An acidic protein surface poses a problem of balance: positive side chains can pair with its carboxylates, but charges are costly to strip of water, and any nonpolar patches need partners too. The target here, UPF0102 protein DIW44_01500 from Chloroflexota, offers such a surface, with an acidic helix beside an asparagine-rich loop and a strand bearing a tryptophan. All structures and binding effects below are computed estimates that experiments would have to confirm.

The target: MGKWGEDCAFTFLESKGFTMMARNVRTPAGEIDLIALDNGCAVFVEVKTRSHHQAGYPEEAVTEEKLEHMIDSAEHWLQDHTEYENNWRLDVVAVTGEINTQNPQIEWFENAA

The starting design, an 80-residue minibinder: VPPFPPASPDELARYAQNYLRRARRLLRRGIGSPEEIESLIEAAEEAMEEAVRRGLPRSSEAYLRYERLLEEVERLLRRR

Structure prediction before any mutation:
Amino acid sequence: MGKWGEDCAFTFLESKGFTMMARNVRTPAGEIDLIALDNGCAVFVEVKTRSHHQAGYPEEAVTEEKLEHMIDSAEHWLQDHTEYENNWRLDVVAVTGEINTQNPQIEWFENAA
Amino acid sequence: VPPFPPASPDELARYAQNYLRRARRLLRRGIGSPEEIESLIEAAEEAMEEAVRRGLPRSSEAYLRYERLLEEVERLLRRR
């Protein structure tokens, strides 16, 4: 199920003209779901998958603590990709739907941190 | 990046934040020269000053993030 959401986000970002660089990147500070390029800017993406089968309760928001862990992971990756040290951002992509959904609902939150 | 090309206020704020995040990383790890850290802080301040000049509100989340980062960096400097 998580793979389906990552695939949806990957396809969505590709359709926006991003160059997709990597997926499921492990760092000592944590894992990064997706890494993409947008006109020379490194974009670190957290993918949130939601199902409309949940009993009407909203999807959990990305916490400030999670965002800080994402920043630490990104900074670790940047040590090995210094060309992006000053030109990067964090985005969140929320994918709503089931694996059989042909048109998942996608919300894209640029500069989430 | 010394010059400020035609960039949006939001892009400049991102540069300022990223300069400070890099300074924070060096300070947390106990690496980097005092000159390098000072240069990063100065670049961040110049980028944010230009962002505000180009219309970034001081009440914006981007500006508030920058302020929090700057406070943290200054706190780390006082410890060293």

Each round makes substitutions in the parent, the best binder so far. Substituted positions lie in the binder's first helix unless noted.

Q: Would Arg21 to Tyr, Arg24 to Lys and, in the third helix, Arg65 to Tyr be predicted to mature affinity?

A: No, predicted affinity erodes sharply. In the parent, Arg21 lies against target Ile71 and Trp88, Arg24 forms salt bridges with target Glu68 and Glu75, and Arg65 hydrogen-bonds to the target backbone at Asn111 and Ala113. The variant cannot be placed reliably, so its contacts are unknown.

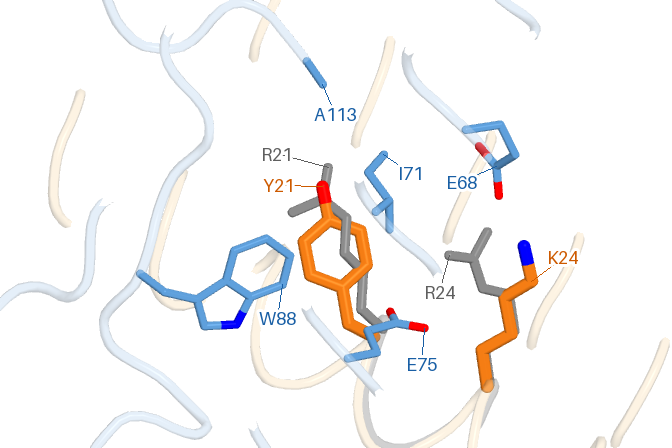
Arg21 to Tyr and Arg24 to Lys, overlaid on the parent's pose, with old side chains gray, new ones orange, and target residues including Glu68, Ile71 and Trp88 blue. Only one of the repeated predictions is pictured each time, with dashes for its possible hydrogen bonds; the text follows the consensus of the predictions, so the two can differ.

Q: With Tyr15 to Gln and Arg21 to His, would the modelled binder lose grip?

A: Yes, its predicted grip loosens greatly, and no dependable pose emerges. Tyr15 rests on target Asn86 and Asn87. Both replacements are smaller polar residues and may cover the surface less well.

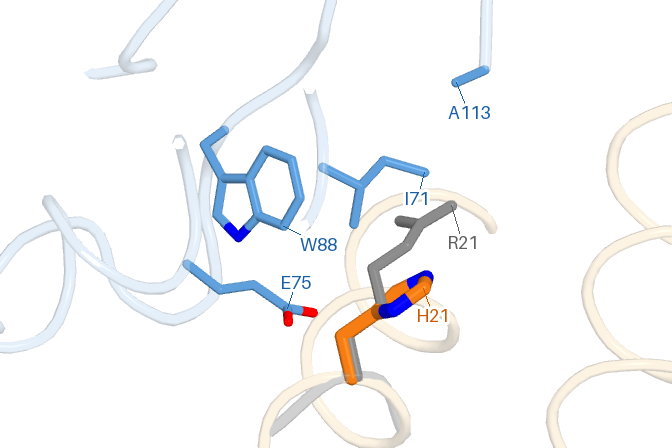
Arg21 to His, overlaid on the parent's pose, near target Ile71 and Trp88.

Q: Would Asn18 to Gln with Arg65 to Glu be a predicted step backward?

A: Yes, computed binding worsens greatly, leaving the pose uncertain. Asn18 hydrogen-bonds to target Trp88, including its backbone, and an extra methylene could spoil that geometry. Glu65 also brings negative charge toward an acidic target.

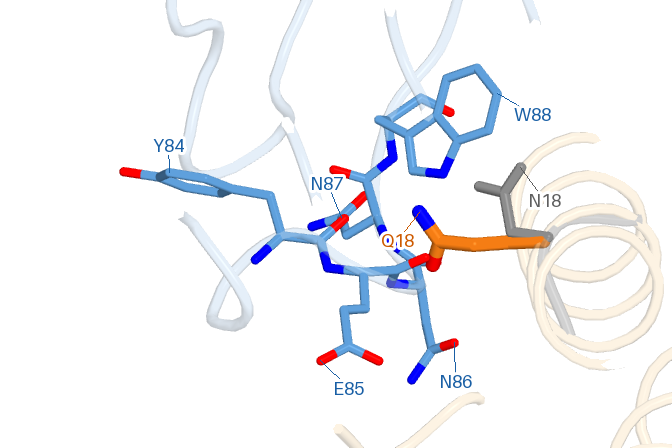
Asn18 to Gln, overlaid on the parent's pose, near target Asn86 and Trp88.

Q: Would Arg14 to Leu, Arg24 to Tyr and Arg25 to Ile count as affinity maturation in the model?

A: No, predicted affinity falls, with no trustworthy pose. Arg14 hydrogen-bonds to target Asn87, while Arg24 and Arg25 pair with target glutamates, Glu85 in the case of Arg25. None of the neutral replacements can form a salt bridge.

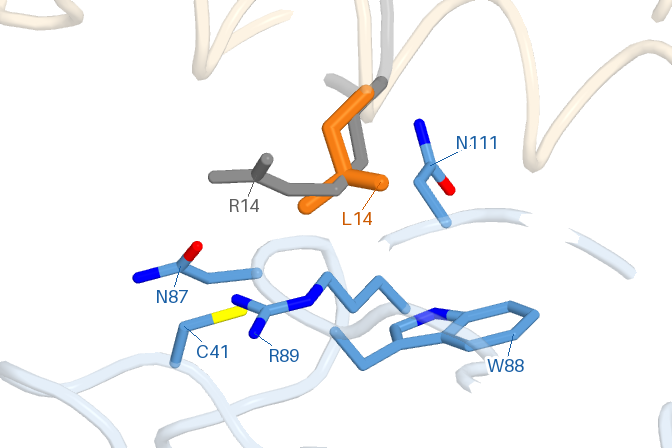
Arg14 to Leu, near target Asn87, Trp88 and Arg89.

Q: Would Asn18 to Gln, Tyr19 to Ala and Arg21 to Lys loosen the computed grip?

A: Yes, it is predicted to loosen greatly, and the placement is unresolved. Alanine removes the ring that Tyr19 sets against target Asn86, although either accompanying substitution could matter as much.

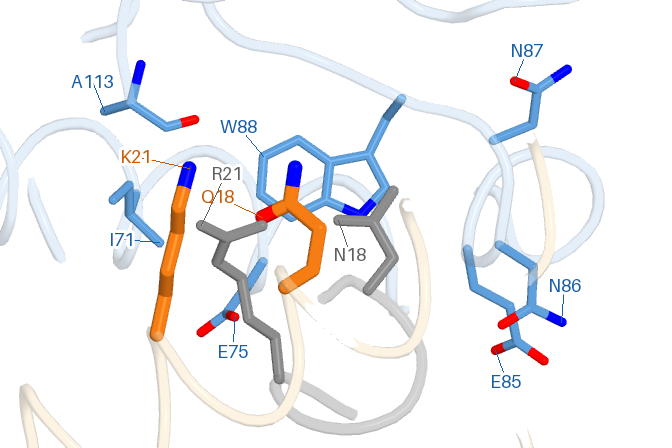
Asn18 to Gln and Arg21 to Lys, near target Ile71, Asn86 and Trp88.

Q: Would Asn18 to Trp with Arg22 to Tyr set the modelled binder back?

A: Yes, predicted binding is far worse, without a convincing pose. Tryptophan may be too bulky for the place Asn18 occupies, and tyrosine cannot reproduce the salt bridge from Arg22 to target Glu85.

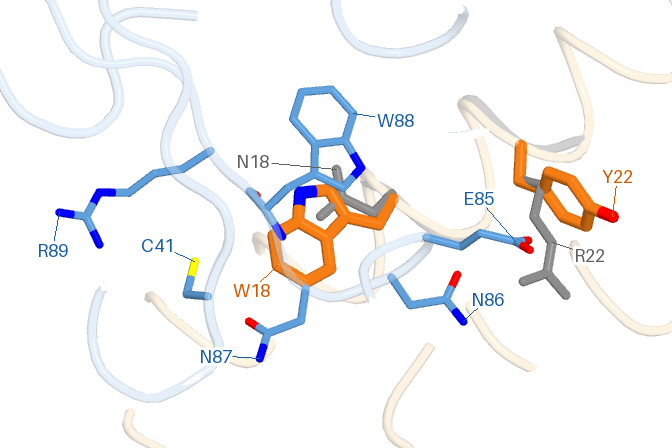
Asn18 to Trp and Arg22 to Tyr, overlaid on the parent's pose, near target Glu85, Asn86 and Trp88.

Q: Is Asn18 to Gln with Tyr19 to His expected to mature affinity?

A: No, computed affinity drops steeply, and the docking is unclear. Both parent residues touch target Asn86. Gln18 recurs in poorly faring variants, which makes it suspect, but it is never tested alone.

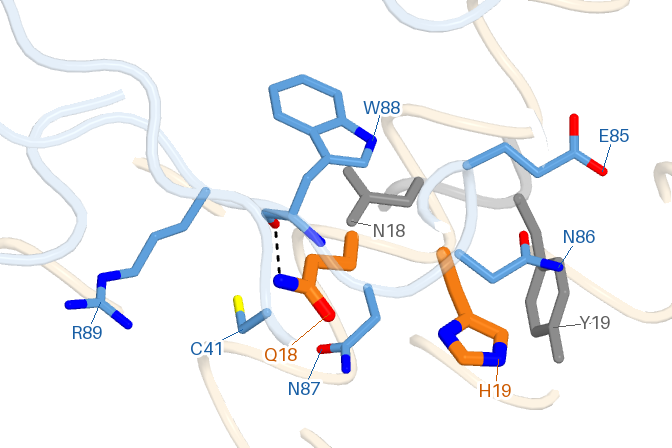
Asn18 to Gln and Tyr19 to His, near target Asn86 and Trp88.

Q: Would a variant with Arg24 to His and Arg65 to Gln be expected to lose grip?

A: Yes, the modelled grip weakens greatly, with no settled pose. Both replacements are shorter and largely uncharged, so they may fail to reach the target's Glu68, Glu75 and terminal backbone.

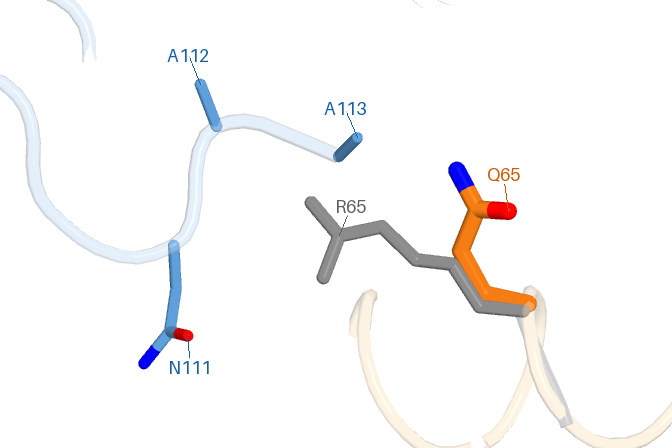
Arg65 to Gln, overlaid on the parent's pose, near target Asn111 and Ala113.

Q: Would Asn18 to Lys with Arg65 to Lys be a step backward in the model?

A: Yes, predicted binding worsens greatly, and the variant has no reliable placement. Added positive charge is apparently not enough. Lysine lacks both the hydrogen-bond acceptor of Asn18 and the broad donor group of Arg65. The starting design remains the parent.

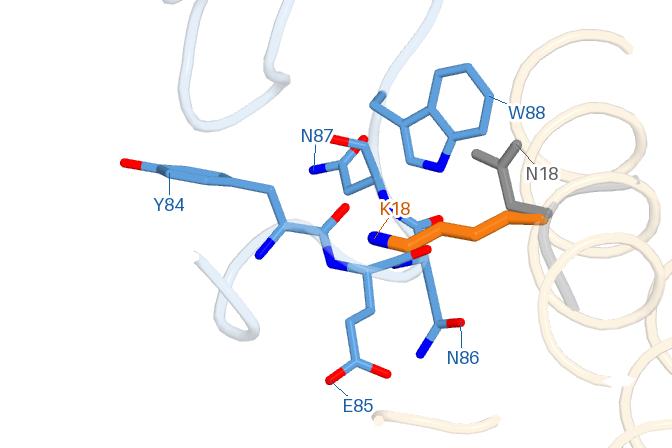
Asn18 to Lys, overlaid on the parent's pose, near target Asn86 and Trp88.

Q: Would Arg21 to Phe with Arg25 to Phe be predicted to mature affinity?

A: Yes, predicted affinity matures, and this becomes the parent. Phe21 keeps the contact with target Ile71 and Trp88, a nonpolar patch that plausibly prefers an uncharged partner. Position 25 trades its salt bridge to target Glu85 for packing along target Glu75, His76 and Gln79. Binder Arg22 takes over from Arg24 in pairing with Glu75, and binder Tyr19 gains a hydrogen bond to target Asn86, while Arg14 loses its bond to target Asn87.

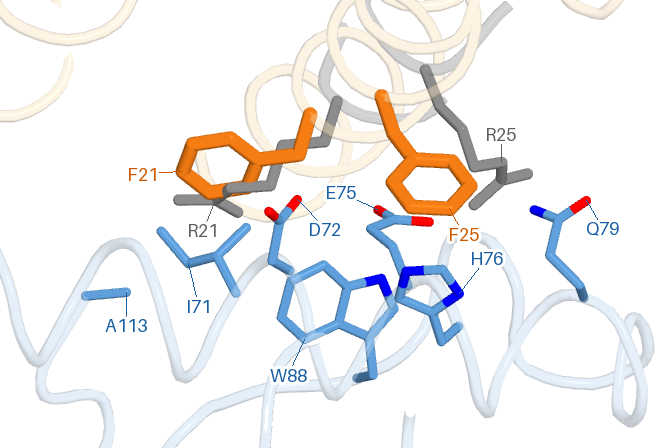
Arg21 to Phe and Arg25 to Phe, near target Ile71, Glu75, His76, Gln79 and Trp88.

Q: With Gln17 to Lys, Phe21 to Leu and Arg29 to His, would the computed grip slip?

A: No, it is predicted to tighten, and all three carry forward. Gln17 only grazes target Ala113, whereas the longer Lys17 hydrogen-bonds to its backbone. Leu21 still covers target Ile71 and Trp88, and position 29 stays marginal. Binder Arg22 loses its salt bridge to target Glu85. The new hydrogen bond may help, but credit cannot be separated.

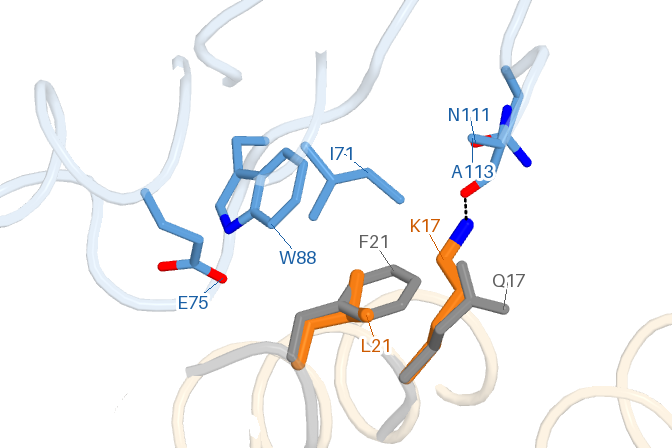
Phe21 to Leu and Gln17 to Lys, near target Ile71, Trp88 and Ala113.

Q: Would Tyr15 to Phe with Tyr19 to Phe be a predicted setback?

A: Yes, computed binding worsens. Both rings lose their hydroxyls. Phe19 still touches target Asn86, but Phe15 keeps only target Asn87. Binder Arg14 loses a hydrogen bond to the backbone of target Trp88, which a new one from Lys17 to target Asn111 apparently does not offset.

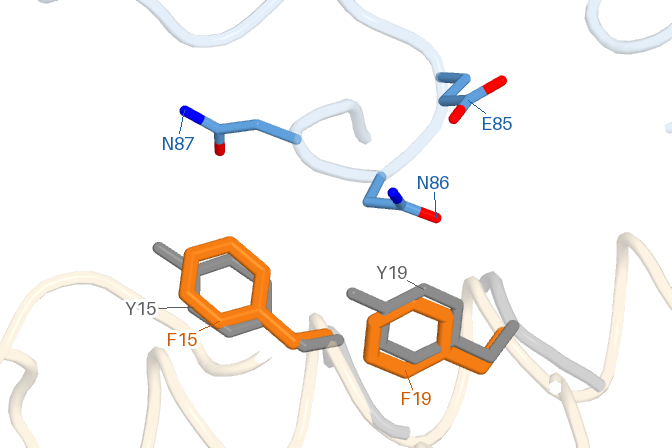
Tyr15 to Phe and Tyr19 to Phe, near target Asn86 and Asn87.

Q: Would Leu26 to Tyr with Arg65 to Trp mature the modelled affinity?

A: No, predicted affinity erodes. Tyr26, like Leu26, merely brushes target Gln79. Arg65 only skims target Ile71 and Ala113 in this parent, and Trp65 makes no lasting contact. Such faint contacts do little to explain the decline.

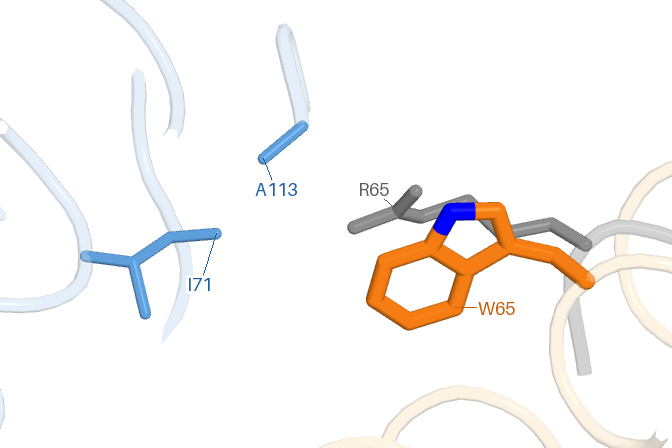
Arg65 to Trp, near target Ile71 and Ala113.

Q: Would Tyr15 to Phe with Ile31 to Glu, in the loop after the first helix, weaken the predicted grip?

A: No, the computed grip tightens, giving a new parent. Phe15 here keeps both target Asn86 and Asn87, so its hydroxyl seems dispensable. Ile31 hardly reaches target Gln79, while Glu31 accepts a hydrogen bond from it, a plausible source of the gain.

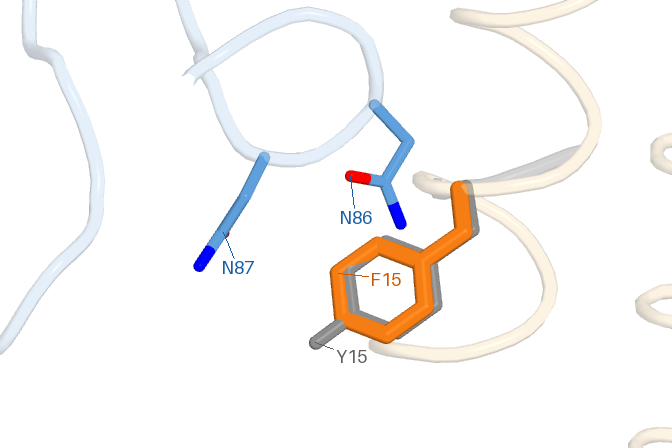
Tyr15 to Phe, near target Asn86 and Asn87.

Q: Would Tyr19 to Phe with Leu21 to Phe be a modelled step backward?

A: Yes, predicted binding worsens. Phe21 touches the same target residues as leucine, but Phe19 gives up the hydrogen bond to target Asn86. Binder Arg22 and Arg65 also lose bonds to the target backbone. Both variants carrying Phe19 fare worse, suggesting that this hydroxyl matters, though neither isolates it.

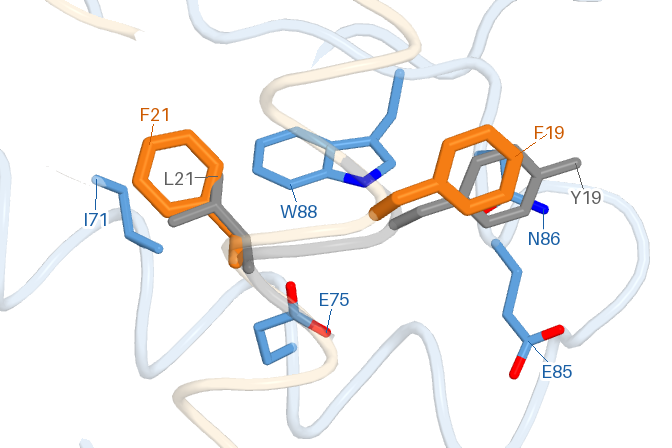
Leu21 to Phe and Tyr19 to Phe, near target Ile71, Asn86 and Trp88.

Q: Would Leu21 to Arg with Phe25 to Arg be expected to mature affinity?

A: No, predicted affinity erodes sharply. Arg21 adds a hydrogen bond to the backbone of target Ala113, and Arg25 swaps packing along the target helix for a salt bridge with target Glu75. Meanwhile binder Arg14, Lys17 and Asn18 lose bonds to the target backbone. Nonpolar packing here appears to be worth more than extra charge pairs.

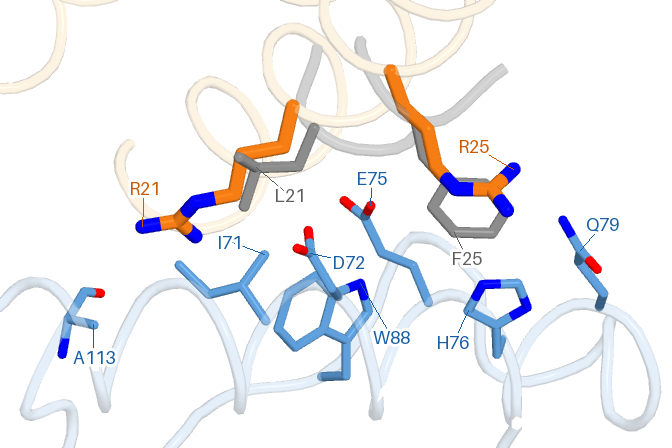
Leu21 to Arg and Phe25 to Arg, near target Ile71, Glu75, His76 and Trp88.

The best design is therefore the one made in round 14. It carries Phe15, Lys17, Leu21, Phe25, His29 and Glu31, has a confidently modelled interface, and is predicted to bind far better than the start.

Its sequence: VPPFPPASPDELARFAKNYLLRARFLLRHGEGSPEEIESLIEAAEEAMEEAVRRGLPRSSEAYLRYERLLEEVERLLRRR

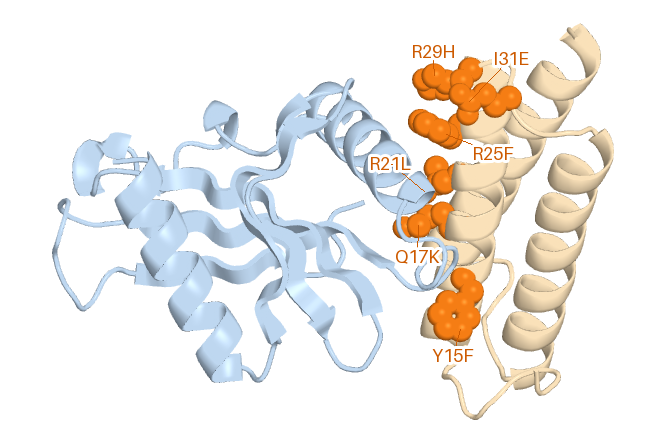
The final complex, with the target pale blue, the binder pale orange, and side chains that differ from the start as orange spheres.

The predictions favor a nonpolar center on the binder's first helix: leucine at 21 against target Ile71 and Trp88, and phenylalanine at 25 along target Glu75, His76 and Gln79. At the target's Asn86 to Trp88 stretch, they favor a ring at binder position 15 and hydrogen bonds from Arg14, Asn18 and Tyr19. Charged residues complete the interface: binder Arg22 pairs with target Glu75, Arg24 and Arg28 with target Glu68, Lys17 and Arg65 bond to the backbone of target Ala113, and Glu31 meets target Gln79.

The predictions disfavor arginines at 21 and 25 together, replacing Asn18, Arg24 or Arg65, and removing the Tyr19 hydroxyl. Because substitutions always come in groups, each single-position preference remains an inference.